User: The target is a YciI-like protein from Pseudomonadota: MKNIFVVILRYIVPIETIDEYRSAHLNFLDHLYTKGVFITSGTQNPRSGGIMLAKAENRSALKTILAEDPFNVHNLAEYQIIEFTPTRYSEKFKAILDETQ
The starting binder is a nanobody, numbered sequentially along its chain: QVQLVESGGGSVQAGGSLRLSCAASGSLSSISVLGWFRQAPGKEREGVAALDTKDGSTYYANSVKGRFTVSLDNAKNTVYLQMNSLKPEDTALYYCAAARWTILRPLSLGLYDYWGQGTQVTVSA

Folding the sequences together gives this model.
């Protein structure tokens, strides 16, 4: 069964530099959405980083995956990874959990 | 709350060894990452070594690889930094730090929740 993770990404460079790598970052995310790793992601409001909800085998596997993010490779952001077990959820979210059995 | 107290600092000649200790008050079960940082006069604080308490992964700055070893004694709630083959460039105030959550880059200081007051290491030529 895959665990659920919240990934909090905090920019450590000016937004102009983030924007230079944004396309590469989004391509990285698209690849991982195709693999079923990311459930959802978005930019924080106000714009200071990102948040991702992910499925992975374990914390170490997710660390390896995230190391390849262009924002990480170019030292543009820091990442905090929080593992949790969903114990309460909406009916629609249950379908996502059932896929992760 | 976790409080961190460093000890083991001191003066040593180049080529010598020291072992730093960082005792944690409270349980380390709520801590995912333990790190050692240092700050030399006139320089920014930098990561030296870190340990993921959940999977045992260790991380080292390039400048200390092969010379420094981080380890954890769970029974004593104490993290150690064994420093061998010390150089004058290692002279700095050394800080212990702890984080509740996993950090992708544990040698970066921005996500650590708890910090000690530091212990001085001085390496003379």
Where do they meet?

Reply: The site spans target helices (Arg59, Lys63, Leu66, Asn72) and strands (Arg10, Glu78 to Ile82). The nanobody's CDR2 sits by Arg59 and Lys63, while its CDR3 forms backbone hydrogen bonds with Tyr79 and Ile81. All structures and binding effects here are computed, not measured.

User: Does changing binder Trp101 to Phe increase binding, decrease it or leave it unchanged?

Reply: Predicted binding increases, and this variant becomes the baseline. Both rings lie against target Gln80 and Ile82. The smaller one may fit more comfortably, but the contacts do not show why.

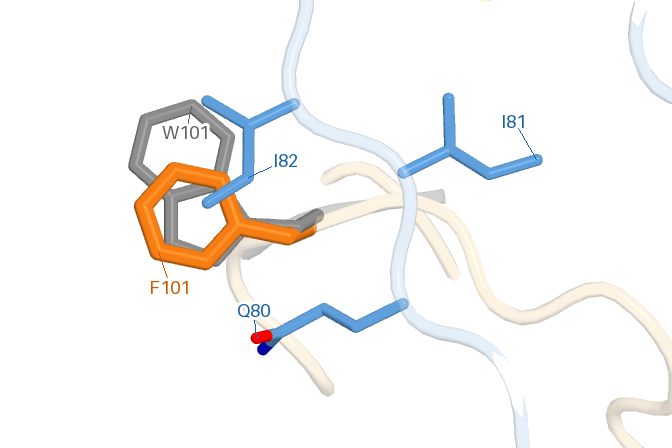
Trp101 to Phe beside target Gln80, Ile81 and Ile82, with the old side chain gray, the new one orange and target residues blue. The close-ups each come from a single predicted structure, whose polar contacts are dashed; only those that persist from model to model count as bonds in the text.

User: How would you rate Ser108 to Met, in CDR3?

Reply: Most likely neutral in the prediction, so Ser stays. Met keeps the contact with target Glu78 and also reaches Ile12, but the added hydrophobic contact brings no evident benefit.

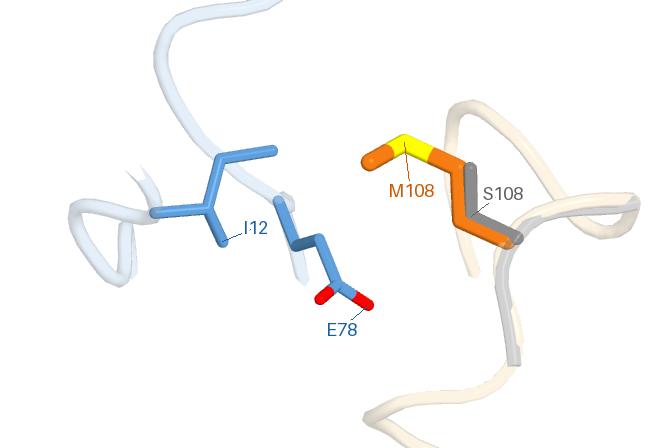
Ser108 to Met, with target Ile12 and Glu78.

User: Do Phe101 to Ile and Leu109 to His together favour binding?

Reply: They are predicted to disfavour it and are dropped. Ile101 still meets target Gln80 and Ile82, while His109 loses Leu's faint touch on Glu78. Binder Thr102 also stops nestling against target Arg59 and Lys63. Either substitution could be responsible.

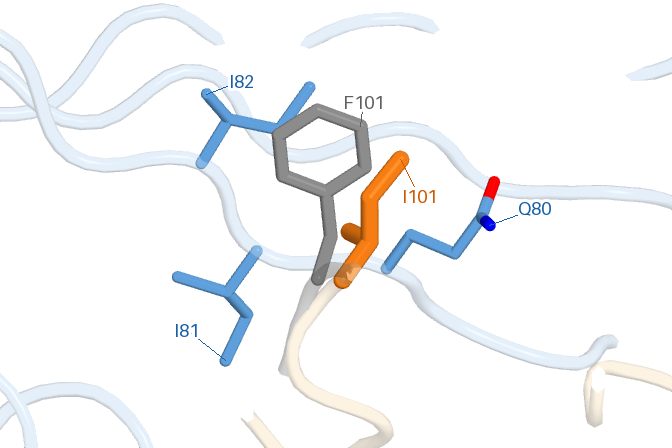
Phe101 to Ile, with target Gln80, Ile81 and Ile82.

User: Does Thr102 to Asp compromise binding relative to the baseline?

Reply: No, it is a predicted improvement and becomes the baseline. Thr hydrogen-bonds to target Arg59, whereas Asp forms salt bridges with both Arg59 and Lys63, keeping the backbone bond to Ile81. A short acid seems to suit this positive patch, even though binder Asp55 loses its links to target Ser60 and Lys63.

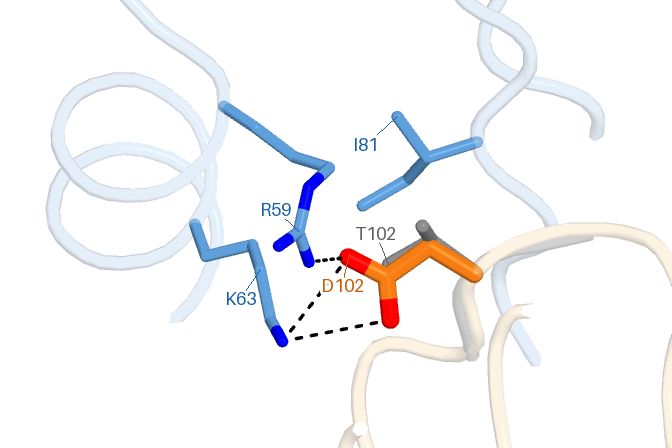
Thr102 to Asp, with target Arg59, Lys63 and Ile81.

User: Is Phe101 to Trp with Gly110 to Arg an improvement?

Reply: No, it is a predicted regression, and neither is kept. Gly110 only grazes target Arg10 and Glu78; Arg lies against Ile12 and forms a salt bridge with Glu78. However, binder Leu111 loses target Tyr79, and position 101 returns to its less favoured ring, so the loss cannot be pinned on Arg.

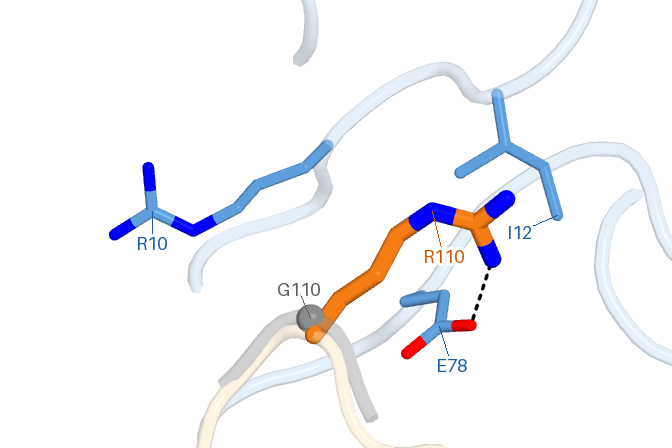
Gly110 to Arg, with target Arg10, Ile12 and Glu78.

User: How would you classify the effect of Ser108 to Tyr with Gly110 to Lys?

Reply: Predicted binding decreases sharply, so the baseline stands. Both small residues sit by target Glu78, and larger ones may crowd the loop. The variant cannot be placed reliably, leaving that a guess.

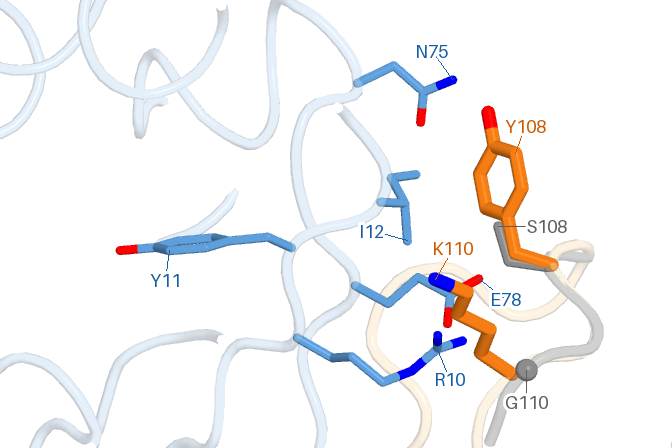
Ser108 to Tyr and Gly110 to Lys, laid onto the baseline's pose, with target Arg10, Tyr11, Ile12, Asn75 and Glu78.

User: How does Arg105 to Ile rate?

Reply: Probably neutral for predicted binding, and the baseline is unchanged. Arg hydrogen-bonds to target Asn72, Asn75 and the Ala77 backbone, while Ile merely brushes Asn72. Those bonds appear dispensable, perhaps because water can satisfy the same groups.

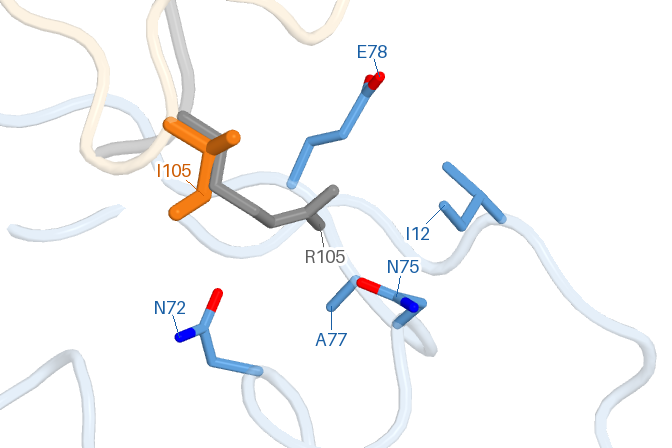
Arg105 to Ile, with target Ile12, Asn72, Asn75, Ala77 and Glu78.

User: Does Asp102 to Glu favour binding or disfavour it?

Reply: The prediction disfavours it, so Asp stays. Glu retains the salt bridges to target Arg59 and Lys63 and the backbone bond to Ile81, so no lost contact explains this. Its extra methylene may make the same geometry harder to hold.

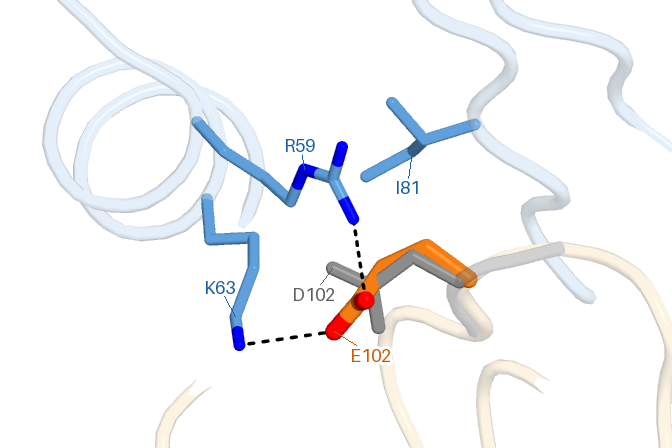
Asp102 to Glu, with target Arg59, Lys63 and Ile81.

User: Does Arg105 to Ile with Leu111 to Phe compromise binding?

Reply: No, predicted binding improves, and both enter the baseline. Leu111 covers target Glu78, Tyr79 and Gln80; Phe extends that coverage to Ile8 and Arg10. Ile105 again only skims Asn72 and was neutral alone, so the gain probably comes from the broad ring lying across the strands.

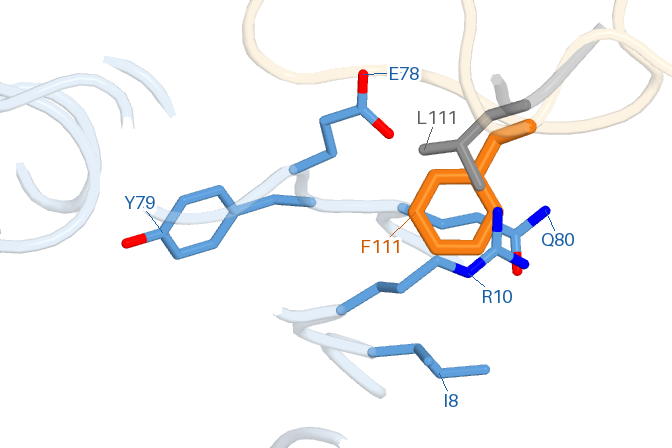
Leu111 to Phe, with target Ile8, Arg10, Glu78, Tyr79 and Gln80.

User: Does Phe111 to Asp represent an improvement?

Reply: No, it is a large predicted regression and is discarded. Asp gains a salt bridge with target Arg10, but gives up the ring's packing and puts a negative charge beside Glu78. This patch apparently rewards coverage more than charge pairing.

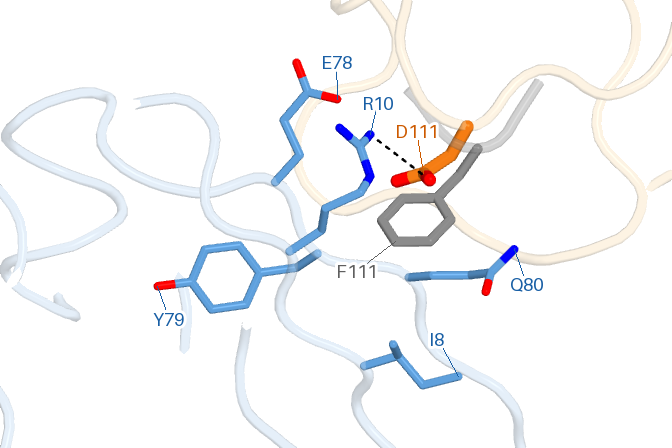
Phe111 to Asp, with target Ile8, Arg10, Glu78, Tyr79 and Gln80.

User: What effect does Asp52 to Trp, in CDR2, have together with Phe111 to Leu?

Reply: Predicted binding falls steeply, and neither is kept. Trp52 gives up Asp's salt bridge with target Arg59 and hardly reaches Lys63. Binder Asp55 loses its bridge to Arg59 too, and binder Lys54 sits near that positive charge. Meanwhile, Leu111 surrenders target Ile8 and Arg10, so both substitutions may contribute.

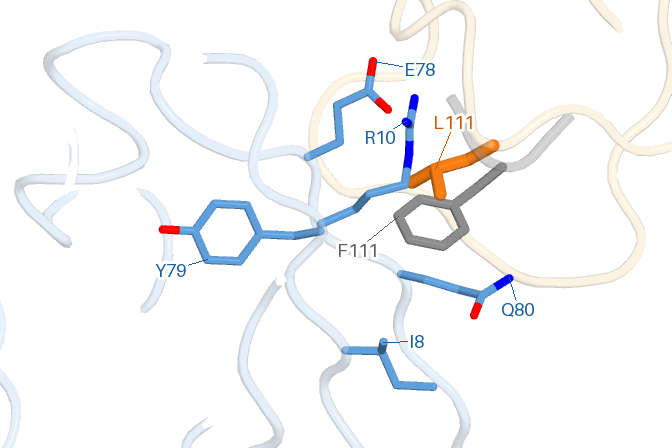
Phe111 to Leu, with target Ile8, Arg10, Glu78, Tyr79 and Gln80.

User: How would you rate Lys54 to Gln?

Reply: Neutral, most likely, in the prediction, so Lys remains. Gln rests more fully against target Arg59 and removes a positive charge near it, but Lys makes so little contact that there may be little repulsion to relieve.

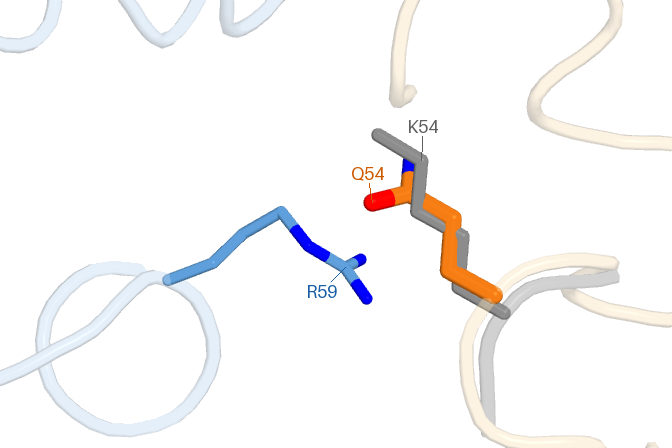
Lys54 to Gln, with target Arg59.

User: Does Asp102 to Val favour binding?

Reply: It is predicted to disfavour it strongly and is not kept. Val preserves the backbone bond to target Ile81 and still touches Arg59 and Lys63, but cannot form salt bridges with them. Binder Asp55 also loses its bridge to Arg59. Filling the space seems a poor substitute for the charge.

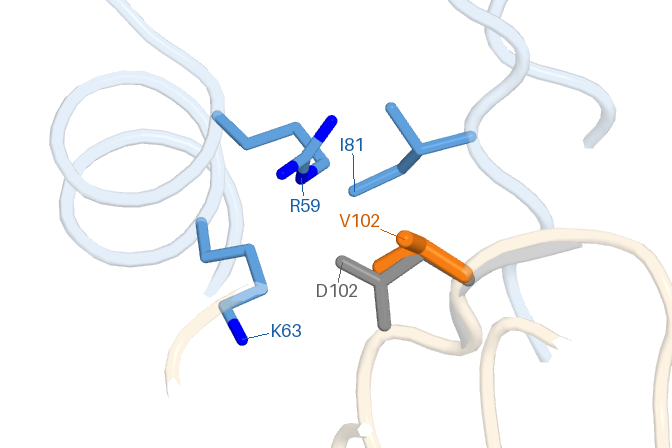
Asp102 to Val, with target Arg59, Lys63 and Ile81.

User: Does Asp102 to Pro with Phe111 to Val compromise binding?

Reply: Yes, severely in the prediction, so the baseline holds. No dependable bound arrangement emerges. Pro lacks both Asp's charge and a backbone NH for strand pairing near target Ile81, and Val is much smaller than Phe. Either could matter.

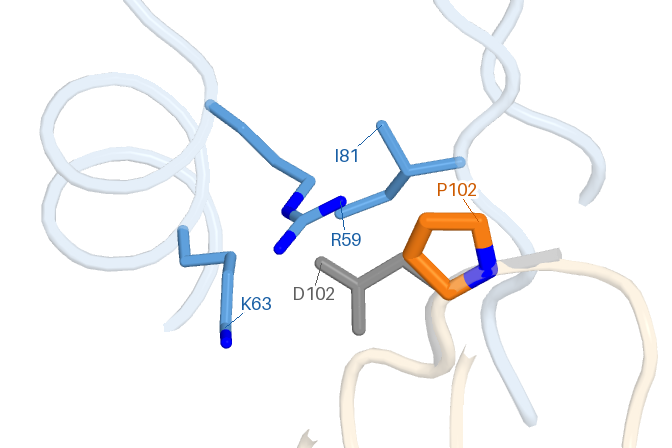
Asp102 to Pro, with target Arg59, Lys63 and Ile81.

User: Is Gly110 to Pro an improvement?

Reply: No, it is a major predicted regression, and Gly stays. Pro presses against target Arg10 and Glu78 but loses Gly's backbone hydrogen bond to Glu78. Its ring removes the NH and restricts the backbone, which may distort this part of CDR3.

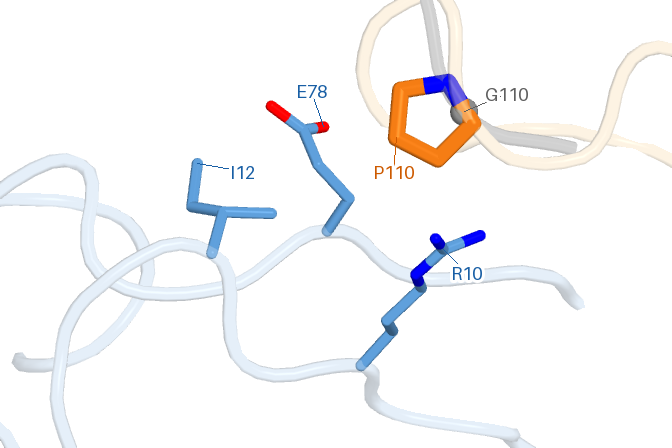
Gly110 to Pro, with target Arg10, Ile12 and Glu78.

User: How would you classify Leu104 to Glu with Phe111 to Tyr?

Reply: Predicted binding is greatly decreased, and both are dropped. Leu104 nestles among target Lys63, Leu66, Asn72 and Tyr79, where a charge could be costly to bury, while Tyr111 adds a hydroxyl to the ring covering the strands. The variant's placement is too uncertain to separate these effects.

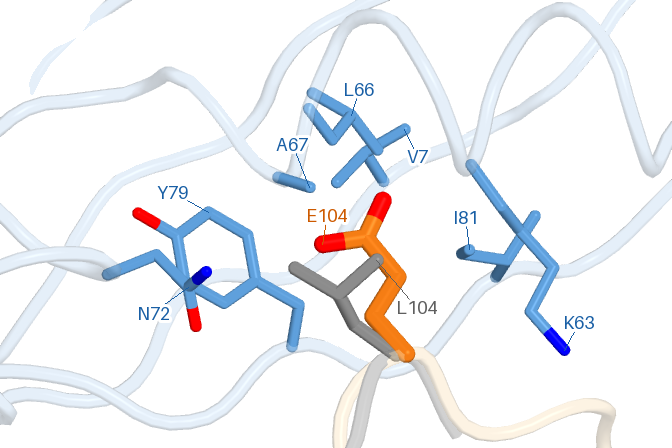
Leu104 to Glu, laid onto the baseline's pose, with target Val7, Lys63, Leu66, Ala67, Asn72, Tyr79 and Ile81.

User: How do Phe101 to Val and Leu104 to Tyr rate together?

Reply: Most likely very harmful to predicted binding, so neither is adopted. Val may cover target Gln80 and Ile82 poorly, and Tyr may overfill the space by Leu66. Without a trustworthy bound structure, both explanations remain tentative.

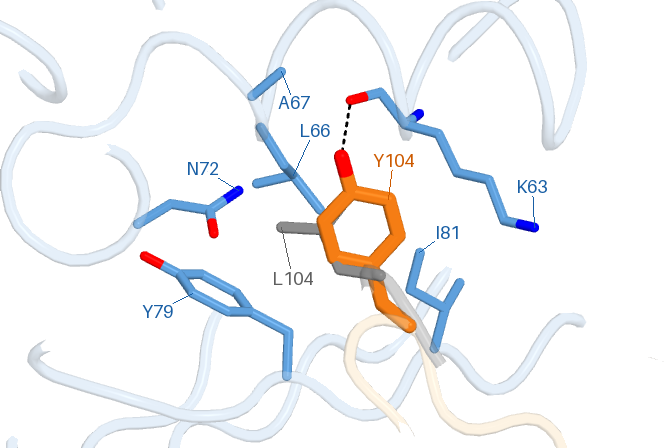
Leu104 to Tyr, with target Lys63, Leu66, Ala67, Asn72, Tyr79 and Ile81.

User: Which design comes out best overall?

Reply: The one carrying Trp101 to Phe, Thr102 to Asp, Arg105 to Ile and Leu111 to Phe. It is predicted to bind far better than the start, with a confidently modelled interface.
Its sequence is: QVQLVESGGGSVQAGGSLRLSCAASGSLSSISVLGWFRQAPGKEREGVAALDTKDGSTYYANSVKGRFTVSLDNAKNTVYLQMNSLKPEDTALYYCAAARFDILIPLSLGFYDYWGQGTQVTVSA

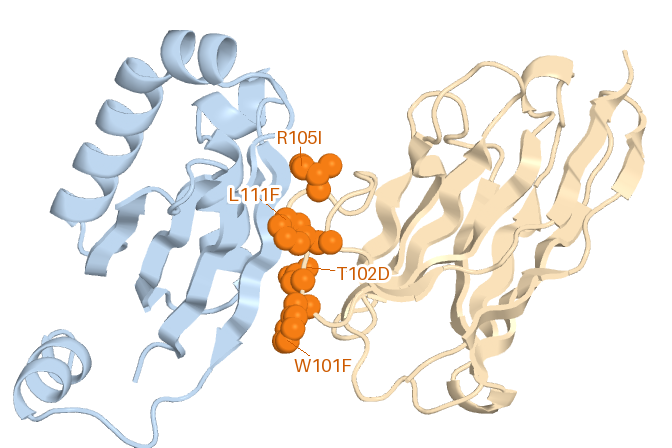
The final complex, with the target pale blue, the binder pale orange and side chains that differ from the start as orange spheres.

User: What does this target want from a binder?

Reply: The predictions favour a CDR3 whose backbone pairs with target Tyr79 and Ile81, supported by well-fitted side chains. Binder position 102 prefers a short acid, Asp, against target Arg59 and Lys63, with binder Asp52 and Asp55 also engaging Arg59. Position 111 prefers Phe, spanning target Ile8, Arg10 and Glu78 to Gln80, and position 101 prefers Phe over Trp against target Gln80 and Ile82.

Binder Leu104 and Gly110 look worth preserving, although Leu104 was only changed alongside other residues. Positions 54, 105 and 108 each tolerate the single substitution tried. The predictions argue against lengthening or neutralising Asp102, putting an acid at 111 beside target Glu78, and placing proline where the loop's backbone bonds to the target.